# Side-chain replacements in a minibinder against MsrA

Peptide methionine sulfoxide reductase MsrA is an enzyme that repairs oxidized proteins by reducing methionine sulfoxide back to methionine.

Target sequence: MKEIYFGGGCFWGIEKYFQLIKGVKKTSVGYLNSRIRNPSYEQVCSGYTNAVEAVKVEYEEKEISLSELIEALFEVIDPTIRNRQGNDIGTQYRTGIYWTDSSDEKIINDKFLKLQKNYSKPIVTENKKVENYYLAEEYHQDYLKKNPNGYCHIKFD

The site considered here spanned helices and loops of the enzyme, and the binder was a 76-residue miniprotein that faced it with strands, a loop and a helix.

Starting binder sequence: NEPKILFQKEVEIMGEKFLAVLYYDENKYLRFMFANEKGEILSPMPVDPGDDLQAIFDKMTKNHVIAQEAMMKEAQ

Backbone model:
């Protein structure tokens, strides 16, 4: 069982997306790399904290690899745009892959090099260490399971 | 379909004017935005609907004012 954190825009849609992937066993949504402790959703969305809306993904590496999870993320983001996904604008919506196991950094870098050939603009998705992670408010957890008609920036086909 | 404004409020922060708006977007999703006098959108975001939209608007406006003031002080 390993963990990895993803920023890909509004974490409501990103959490639902990863929950549908075989090998993903547990998710949570939170505020990652915040410059203040225990930020609220409103504080994060104001831009003050510089935090990312992130999904913590716990996955079974025998069922799915980090490389496959990165490919999955890139299917639903624009990795070449800074601080927005679609109509969601702000530093909290920047894309990123955040690790706690330092061996993951090279895996992510190598994958970005391969994925870059699919894009005419540079990949700007972050590859950074988790400095902190604060669990978002309970109403945010499993949001689209609780609210199936809620806002989702991802199109599911 | 045009966005539908529910609440809006002009606020002044360190001598500069801003507009807070709670609205339904063109897809009928509830959103909040905070904009300066030039109409530059500073923080558009989705909002979880609830029973008391005025309270939601007031809380989000307050937090955006606090954050904007902090950022303006850091820029000095």
């Amino acid at each position: 069982m390993k963990e990895i954190y993803f920023g890909g825009g509004c974490f409501w849609g990103i959490e639902k997306y990863f929950q549908l992937i075989k090998g993903v066993k547990k998710t949570s949504v939170g505020y990652l790399n915040s410059r203040i402790r225990n930020p609220s959703y409103e504080q994060v969305c104001s831009g003050y904290t510089n935090a990312v809306e992130a999904v913590k993904v716990e996955y079974e590496e025998k069922e799915i690899s980090l490389s496959e999870l990165i490919e999955a993320l890139f299917e639903v983001i624009d990795p070449t745009i800074r601080n927005r996904q679609g109509n969601d604008i702000g530093t909290q919506y920047r894309t990123g892959i955040y690790w706690t196991d330092s061996s993951d950094e090279k895996i992510i870098n190598d994958k970005f090099l391969k994925l870059q050939k699919n894009y005419s603009k540079p990949i700007v998705t972050e590859n950074k260490k988790v400095e902190n992670y604060y669990l978002a408010e309970e109403y945010h957890q499993d949001y689209l399971k609780k609210n199936p008609n809620g806002y989702c920036h991802i199109k599911f086909d | 379909n045009e966005p539908k404004i529910l609440f809006q409020k002009e606020v002044e922060i360190m001598g500069e004017k801003f507009l807070a708006v709670l609205y339904y977007d063109e897809n009928k999703y509830l959103r909040f935005m905070f904009a300066n006098e030039k109409g530059e959108i500073l923080s558009p975001m989705p909002v979880d609907p609830g029973d008391d939209l005025q309270a939601i608007f007031d809380k989000m406006t307050k937090n955006h004012v606090i954050a904007q003031e902090a950022m303006m002080k850091e820029a000095q």

On the target, the site included the aromatic residues W12, Y41, Y139, Y143 and Y151, a helical stretch carrying E42, Q43, C45 and S46, and loops carrying R35, Y48, N87, D88, I89, Q92 and Y93. All structures and binding outcomes described here were computed, not measured. Each design was made from the best one so far, called the reference, and compared with it. The starting binder was the first reference.

1. With E74Y, in the binder's helix, predicted affinity fell sharply. The glutamate had formed a salt bridge with target R35, and a neutral tyrosine could not supply that charge. Loss of the pairing was a plausible cause, although the variant gave no reliable bound structure in which to examine the new ring. The reference was unchanged.

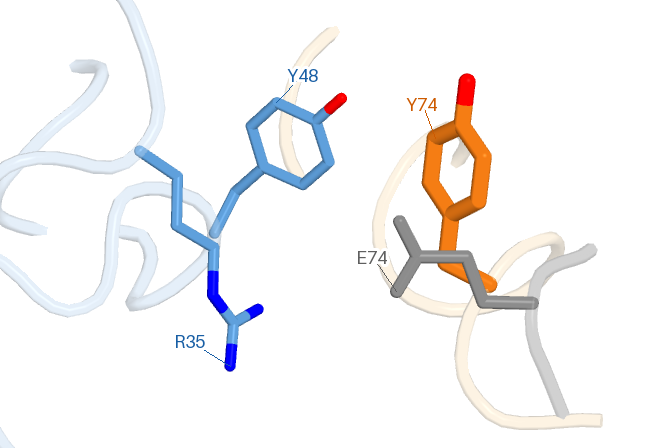
E74Y beside target R35 and Y48, with the old side chain in gray, the new one in orange and target residues in blue. The close-ups each come from a single predicted structure, whose polar contacts are dashed; the text goes by what most predictions agree on, which may be fewer bonds.

2. N63R, also in the helix, made the design less likely to bind, by the model. The asparagine had rested against target E42. An arginine next to a glutamate might seem a natural match, but a salt bridge needs suitable geometry as well as opposite charges. The long side chain may have lacked room, though its placement was uncertain. N63 was retained.

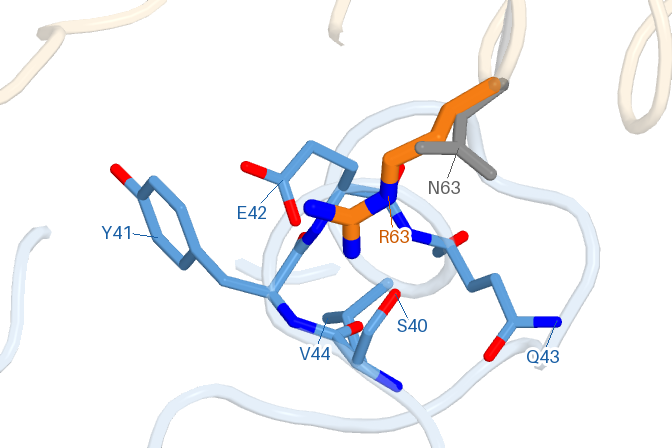
N63R laid onto the earlier design's pose, near target Y41, E42 and Q43.

3. The pair R31V+M71L was expected to hurt binding greatly. From strand 3, binder R31 had made a salt bridge with target D88 and a hydrogen bond to the backbone of target N87, while M71 in the binder's helix lay against target Y48. The complex could not be modelled with confidence. Valine cannot reproduce arginine's polar bonds, which made it the more drastic change chemically, but this design did not separate the two replacements. Neither was kept.

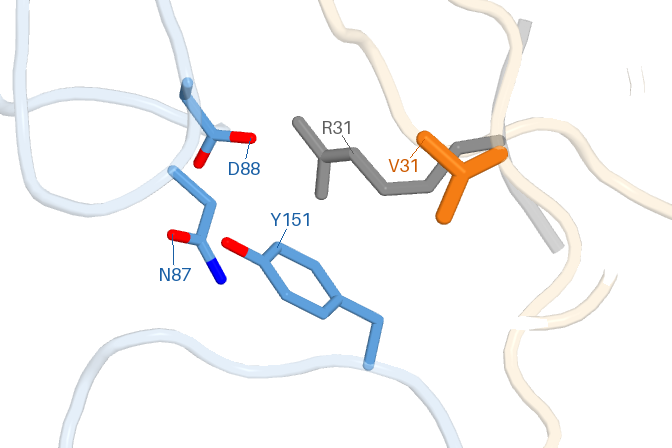
R31V with target N87, D88 and Y151.

4. Predicted affinity fell with P46L, in strand 4. The proline had nestled against target W12 and Y151, and its backbone was hydrogen-bonded to target Y41. Proline's compact ring often sits well on aromatic faces, and it also restricts the backbone. Leucine, though hydrophobic, probably matched that shape less well; no dependable pose was available to confirm this. The reference kept P46.

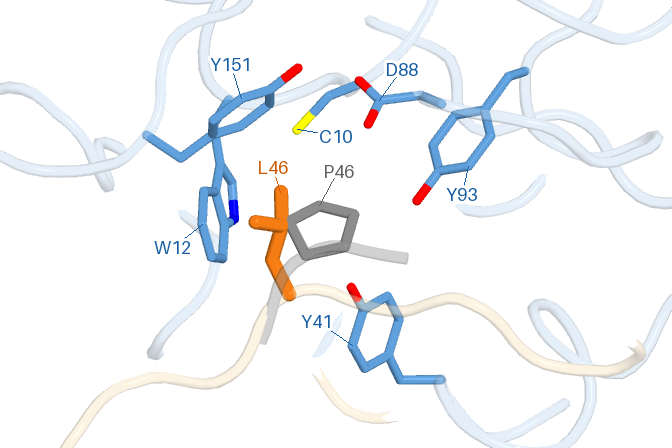
P46L among target W12, Y41, D88, Y93 and Y151.

5. Y29H, in strand 3, was expected to hurt. The binder's tyrosine had leaned on target Y151, bringing two aromatic side chains together. Histidine preserved a ring, but a smaller and more polar one that presumably offered a poorer packing surface. Its own contacts remained uncertain, and the replacement was dropped.

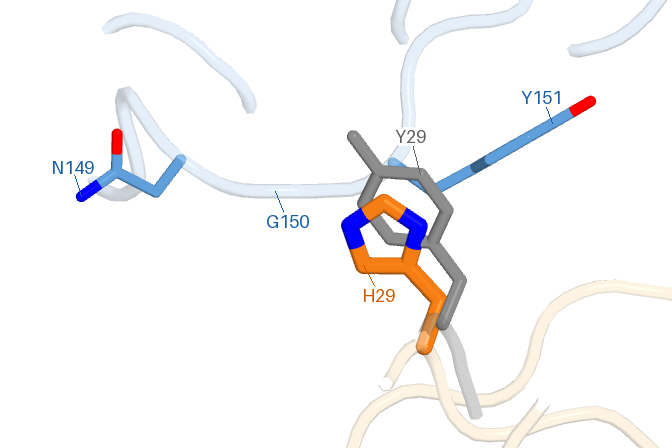
Y29H beside target N149, G150 and Y151.

6. Y29N left the design much less likely to bind, by the model. No trustworthy arrangement emerged to show what became of the contact with target Y151. Asparagine is small and polar, with even less nonpolar surface than histidine, so the larger penalty suggested that this position depended on such surface. Tyrosine stayed in the reference.

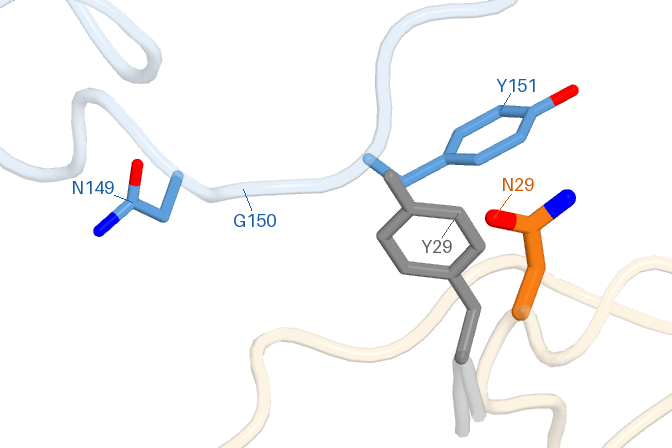
Y29N beside target N149, G150 and Y151.

7. R31Q+K59L brought a steep fall in predicted affinity. Glutamine can donate hydrogen bonds, but it lacks the reach and charge with which binder R31 had engaged target N87 and D88. In the helix, binder K59 had lain against target E42, and leucine removed a positive charge beside that acidic residue. Either change could have contributed, and the model found no convincing bound form. Both were discarded.

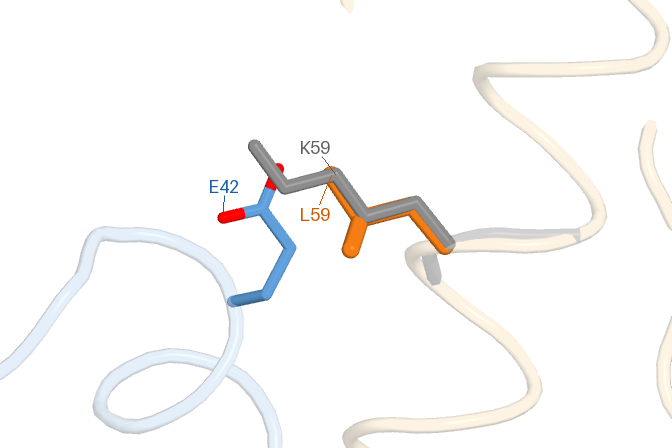
K59L laid onto the earlier design's pose, next to target E42.

8. A67M, in the helix, left predicted affinity about the same. Alanine had touched target S46 and Y48; methionine kept those neighbours and also reached target Q43. The position evidently had room for a long, flexible side chain, but the extra contact brought no clear benefit. The reference remained the starting binder.

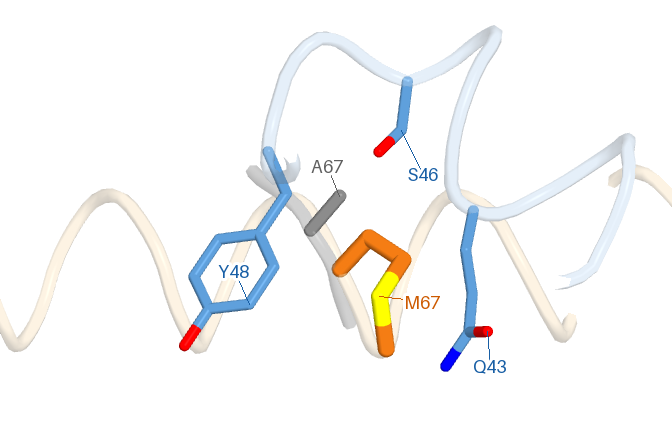
A67M with target Q43, S46 and Y48.

9. By the model, Y29V+A70G was less likely to bind. Binder Y29 had met target Y151, and A70 in the binder's helix had met target Y48. Both replacements trimmed a side chain that faced an aromatic ring, and glycine also tends to destabilize helices. With the two made together and the bound structure in doubt, the loss could not be assigned to either. Neither was carried forward.

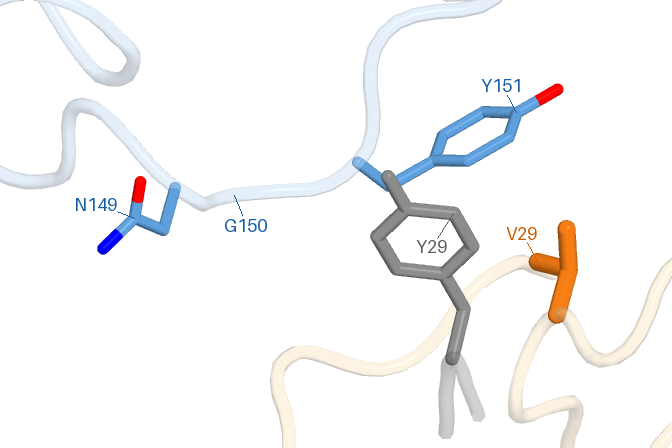
Y29V beside target N149, G150 and Y151.

10. R31L was expected to hurt severely. Leucine's side chain could replace neither the salt bridge to target D88 nor the hydrogen bond to the backbone of target N87, and the variant could not be placed reliably. Because this replacement came alone, it gave more direct evidence than designs 3 and 7 that the arginine mattered, probably through those polar bonds. R31 was kept.

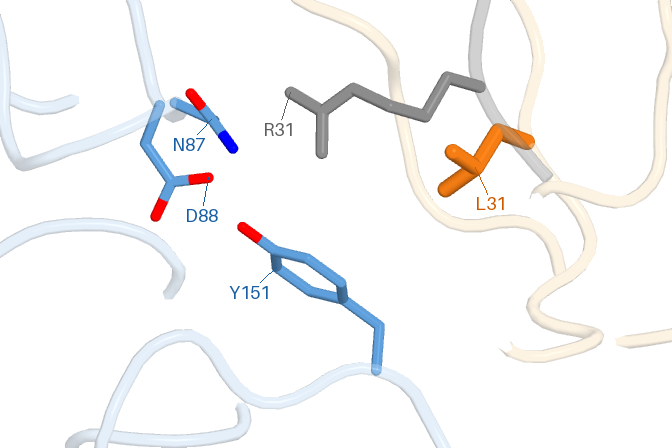
R31L with target N87, D88 and Y151.

11. Predicted affinity rose with D48P, in the binder loop after strand 4. Aspartate had contacted target W12, Y139 and Y143, with a hydrogen bond to Y143. Proline gave up Y143 and sat against target W12, Y41 and Y139, while a backbone-to-backbone hydrogen bond appeared between binder P44 and target I89. A rigid, nonpolar ring probably suited these aromatic surroundings better than a carboxylate, which is costly to withdraw from water. This design became the reference.

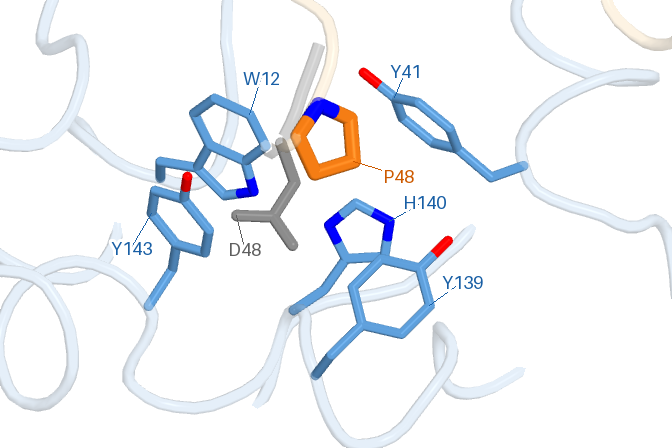
D48P among target W12, Y41, Y139, H140 and Y143.

12. Adding A67H made binding less likely, by the model. Histidine kept alanine's contacts with target S46 and Y48 and added target G47, so the contacts alone did not explain the decline. Methionine had been tolerated at this helix position in the earlier reference, which hinted that the ring's stiffness or polarity mattered more than its size. The replacement was not kept.

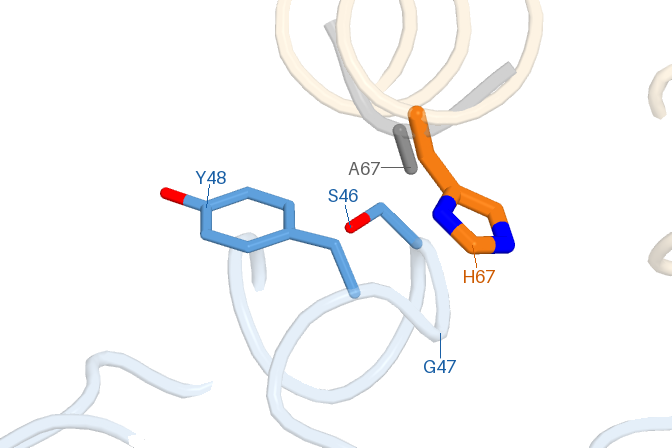
A67H with target S46, G47 and Y48.

13. With R31W, predicted affinity fell a long way. Tryptophan lay against target Y151 in place of arginine's bonds to target N87 and D88. The wider interface shifted too: binder P44 lost its backbone bond to target I89, and binder M45 and N63 parted from target Y93 and Q43, respectively. In exchange, binder S43 bonded to the backbone of target C45, binder M45 met target Y41, and binder E74 recovered a salt bridge to target R35 that the current reference's model lacked. These gains apparently could not make up for the losses, and the reference stood.

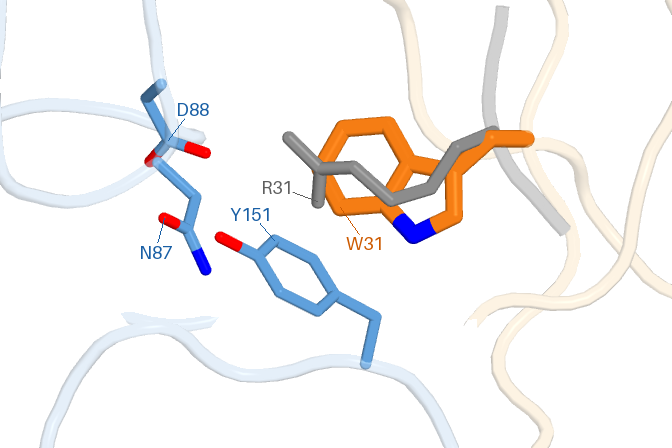
R31W with target N87, D88 and Y151.

14. P46Y was expected to hurt a great deal. In the reference, this strand 4 proline fitted against target W12, D88 and Y151 and kept its backbone bond to target Y41. Tyrosine yielded no credible complex, despite the aromatic neighbours. Together with the leucine result, this suggested a close-fitting space, or a backbone shape, that larger side chains did not suit. Proline was retained.

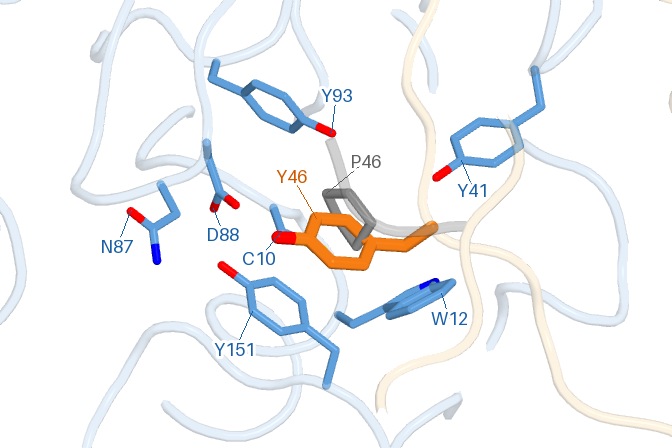
P46Y among target W12, Y41, D88, Y93 and Y151.

15. N63A made the design more likely to bind, by the model. Asparagine had touched target E42 and Q43, whereas alanine touched only E42. Alanine favors helices and has no polar side-chain group to strip of water, either of which might explain a gain with less contact. A preference for a small residue also fitted the earlier decline with arginine. The new reference carried D48P+N63A.

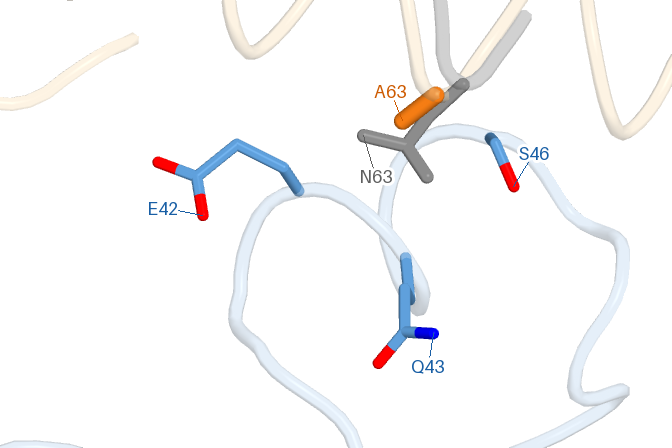
N63A with target E42, Q43 and S46.

16. Predicted affinity rose sharply with P44N, in strand 4. Asparagine preserved the backbone-to-backbone hydrogen bond with target I89 but gave up proline's packing against that residue, which binder I41, in a nearby loop, now contacted. Removing proline's constraint may have let the strand settle and brought the two isoleucines together, though the contacts only partly accounted for so large a gain. P44N joined the reference.

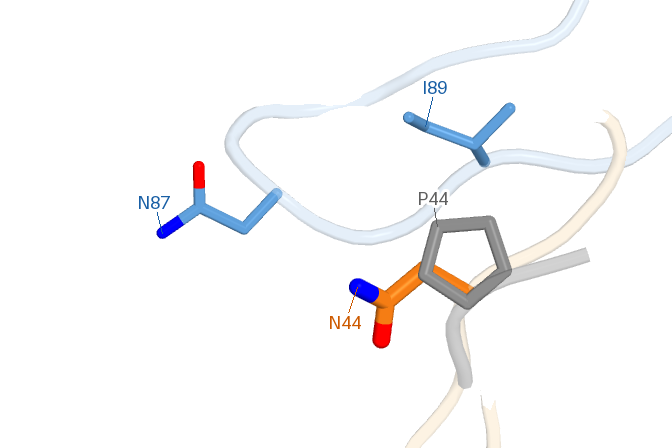
P44N beside target N87 and I89.

17. A70L, in the helix, made no appreciable difference to predicted affinity. Leucine rested on target Y48 as alanine had, and binder E74 gained a hydrogen bond to the same tyrosine. As with methionine at binder position 67, a larger hydrophobic side chain was accommodated without evident reward. The reference kept A70.

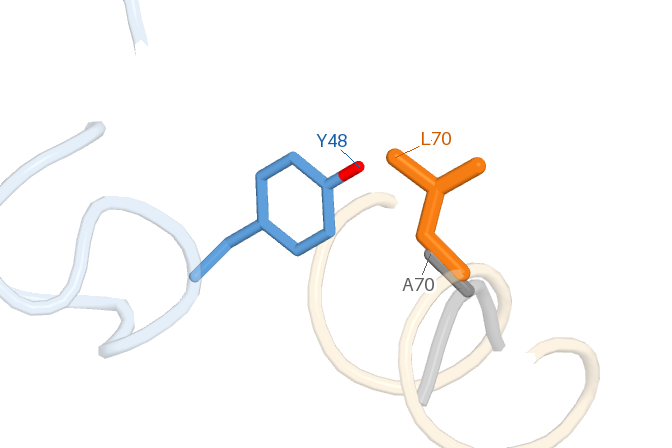
A70L beside target Y48.

18. Together, M45S+A67G were expected to help. In strand 4, serine maintained methionine's contacts with target C45 and Y93 and added hydrogen bonds to target Q92 and Y93. In the helix, glycine only grazed target S46 and Y48, where alanine had packed, and binder M71 came against target G47 and Y48. The new polar bonds, a closer seating of the helix, or both could have produced the gain, since neither replacement was tried alone. Both were carried forward.

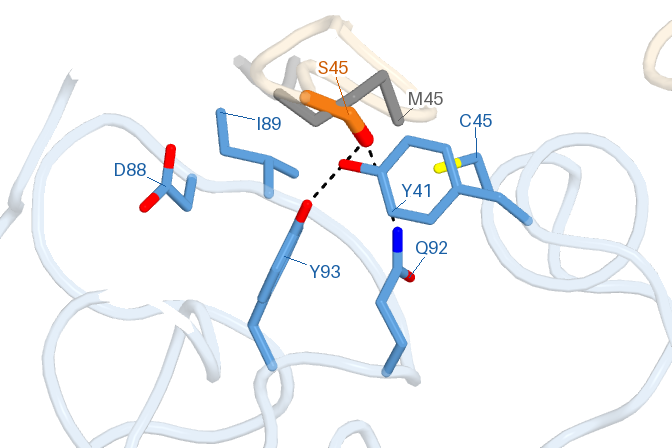
M45S with target Y41, C45, D88, I89, Q92 and Y93.

The best design overall was design 18, which carried P44N+M45S+D48P+N63A+A67G. Its predicted affinity was far above that of the starting binder, and its interface was modelled with confidence.

Final binder sequence: NEPKILFQKEVEIMGEKFLAVLYYDENKYLRFMFANEKGEILSNSPVPPGDDLQAIFDKMTKAHVIGQEAMMKEAQ

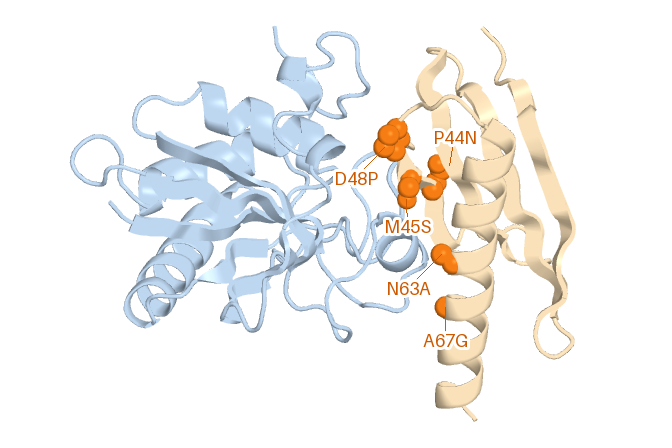
The whole final complex, with the target in pale blue, the binder in pale orange and the side chains that differ from the start as orange spheres.

Against this target, the predictions favored a binder that kept its charged anchors. Arginine at binder position 31 paired with target D88 and the backbone of N87, and glutamate at position 74 paired with target R35. Every design that replaced either was predicted to bind far more weakly. The target's aromatic residues were best met by tyrosine at binder position 29, against Y151, and by compact prolines at positions 46 and 48, around W12.

Along strand 4, the predictions favored asparagine over proline at position 44, with the backbone bond to target I89 preserved and binder I41 supplying the packing. In the helix they favored a small alanine at position 63, facing target E42. Serine at position 45, bonded to target Q92 and Y93, was favored in combination with glycine at position 67.

The changes to avoid, by the model, were uncharged residues at binder positions 31 and 74, smaller polar residues at 29, larger side chains at 46, arginine at 63 and histidine at 67. Extra hydrophobic bulk at 67 or 70 was tolerated but brought no predicted gain.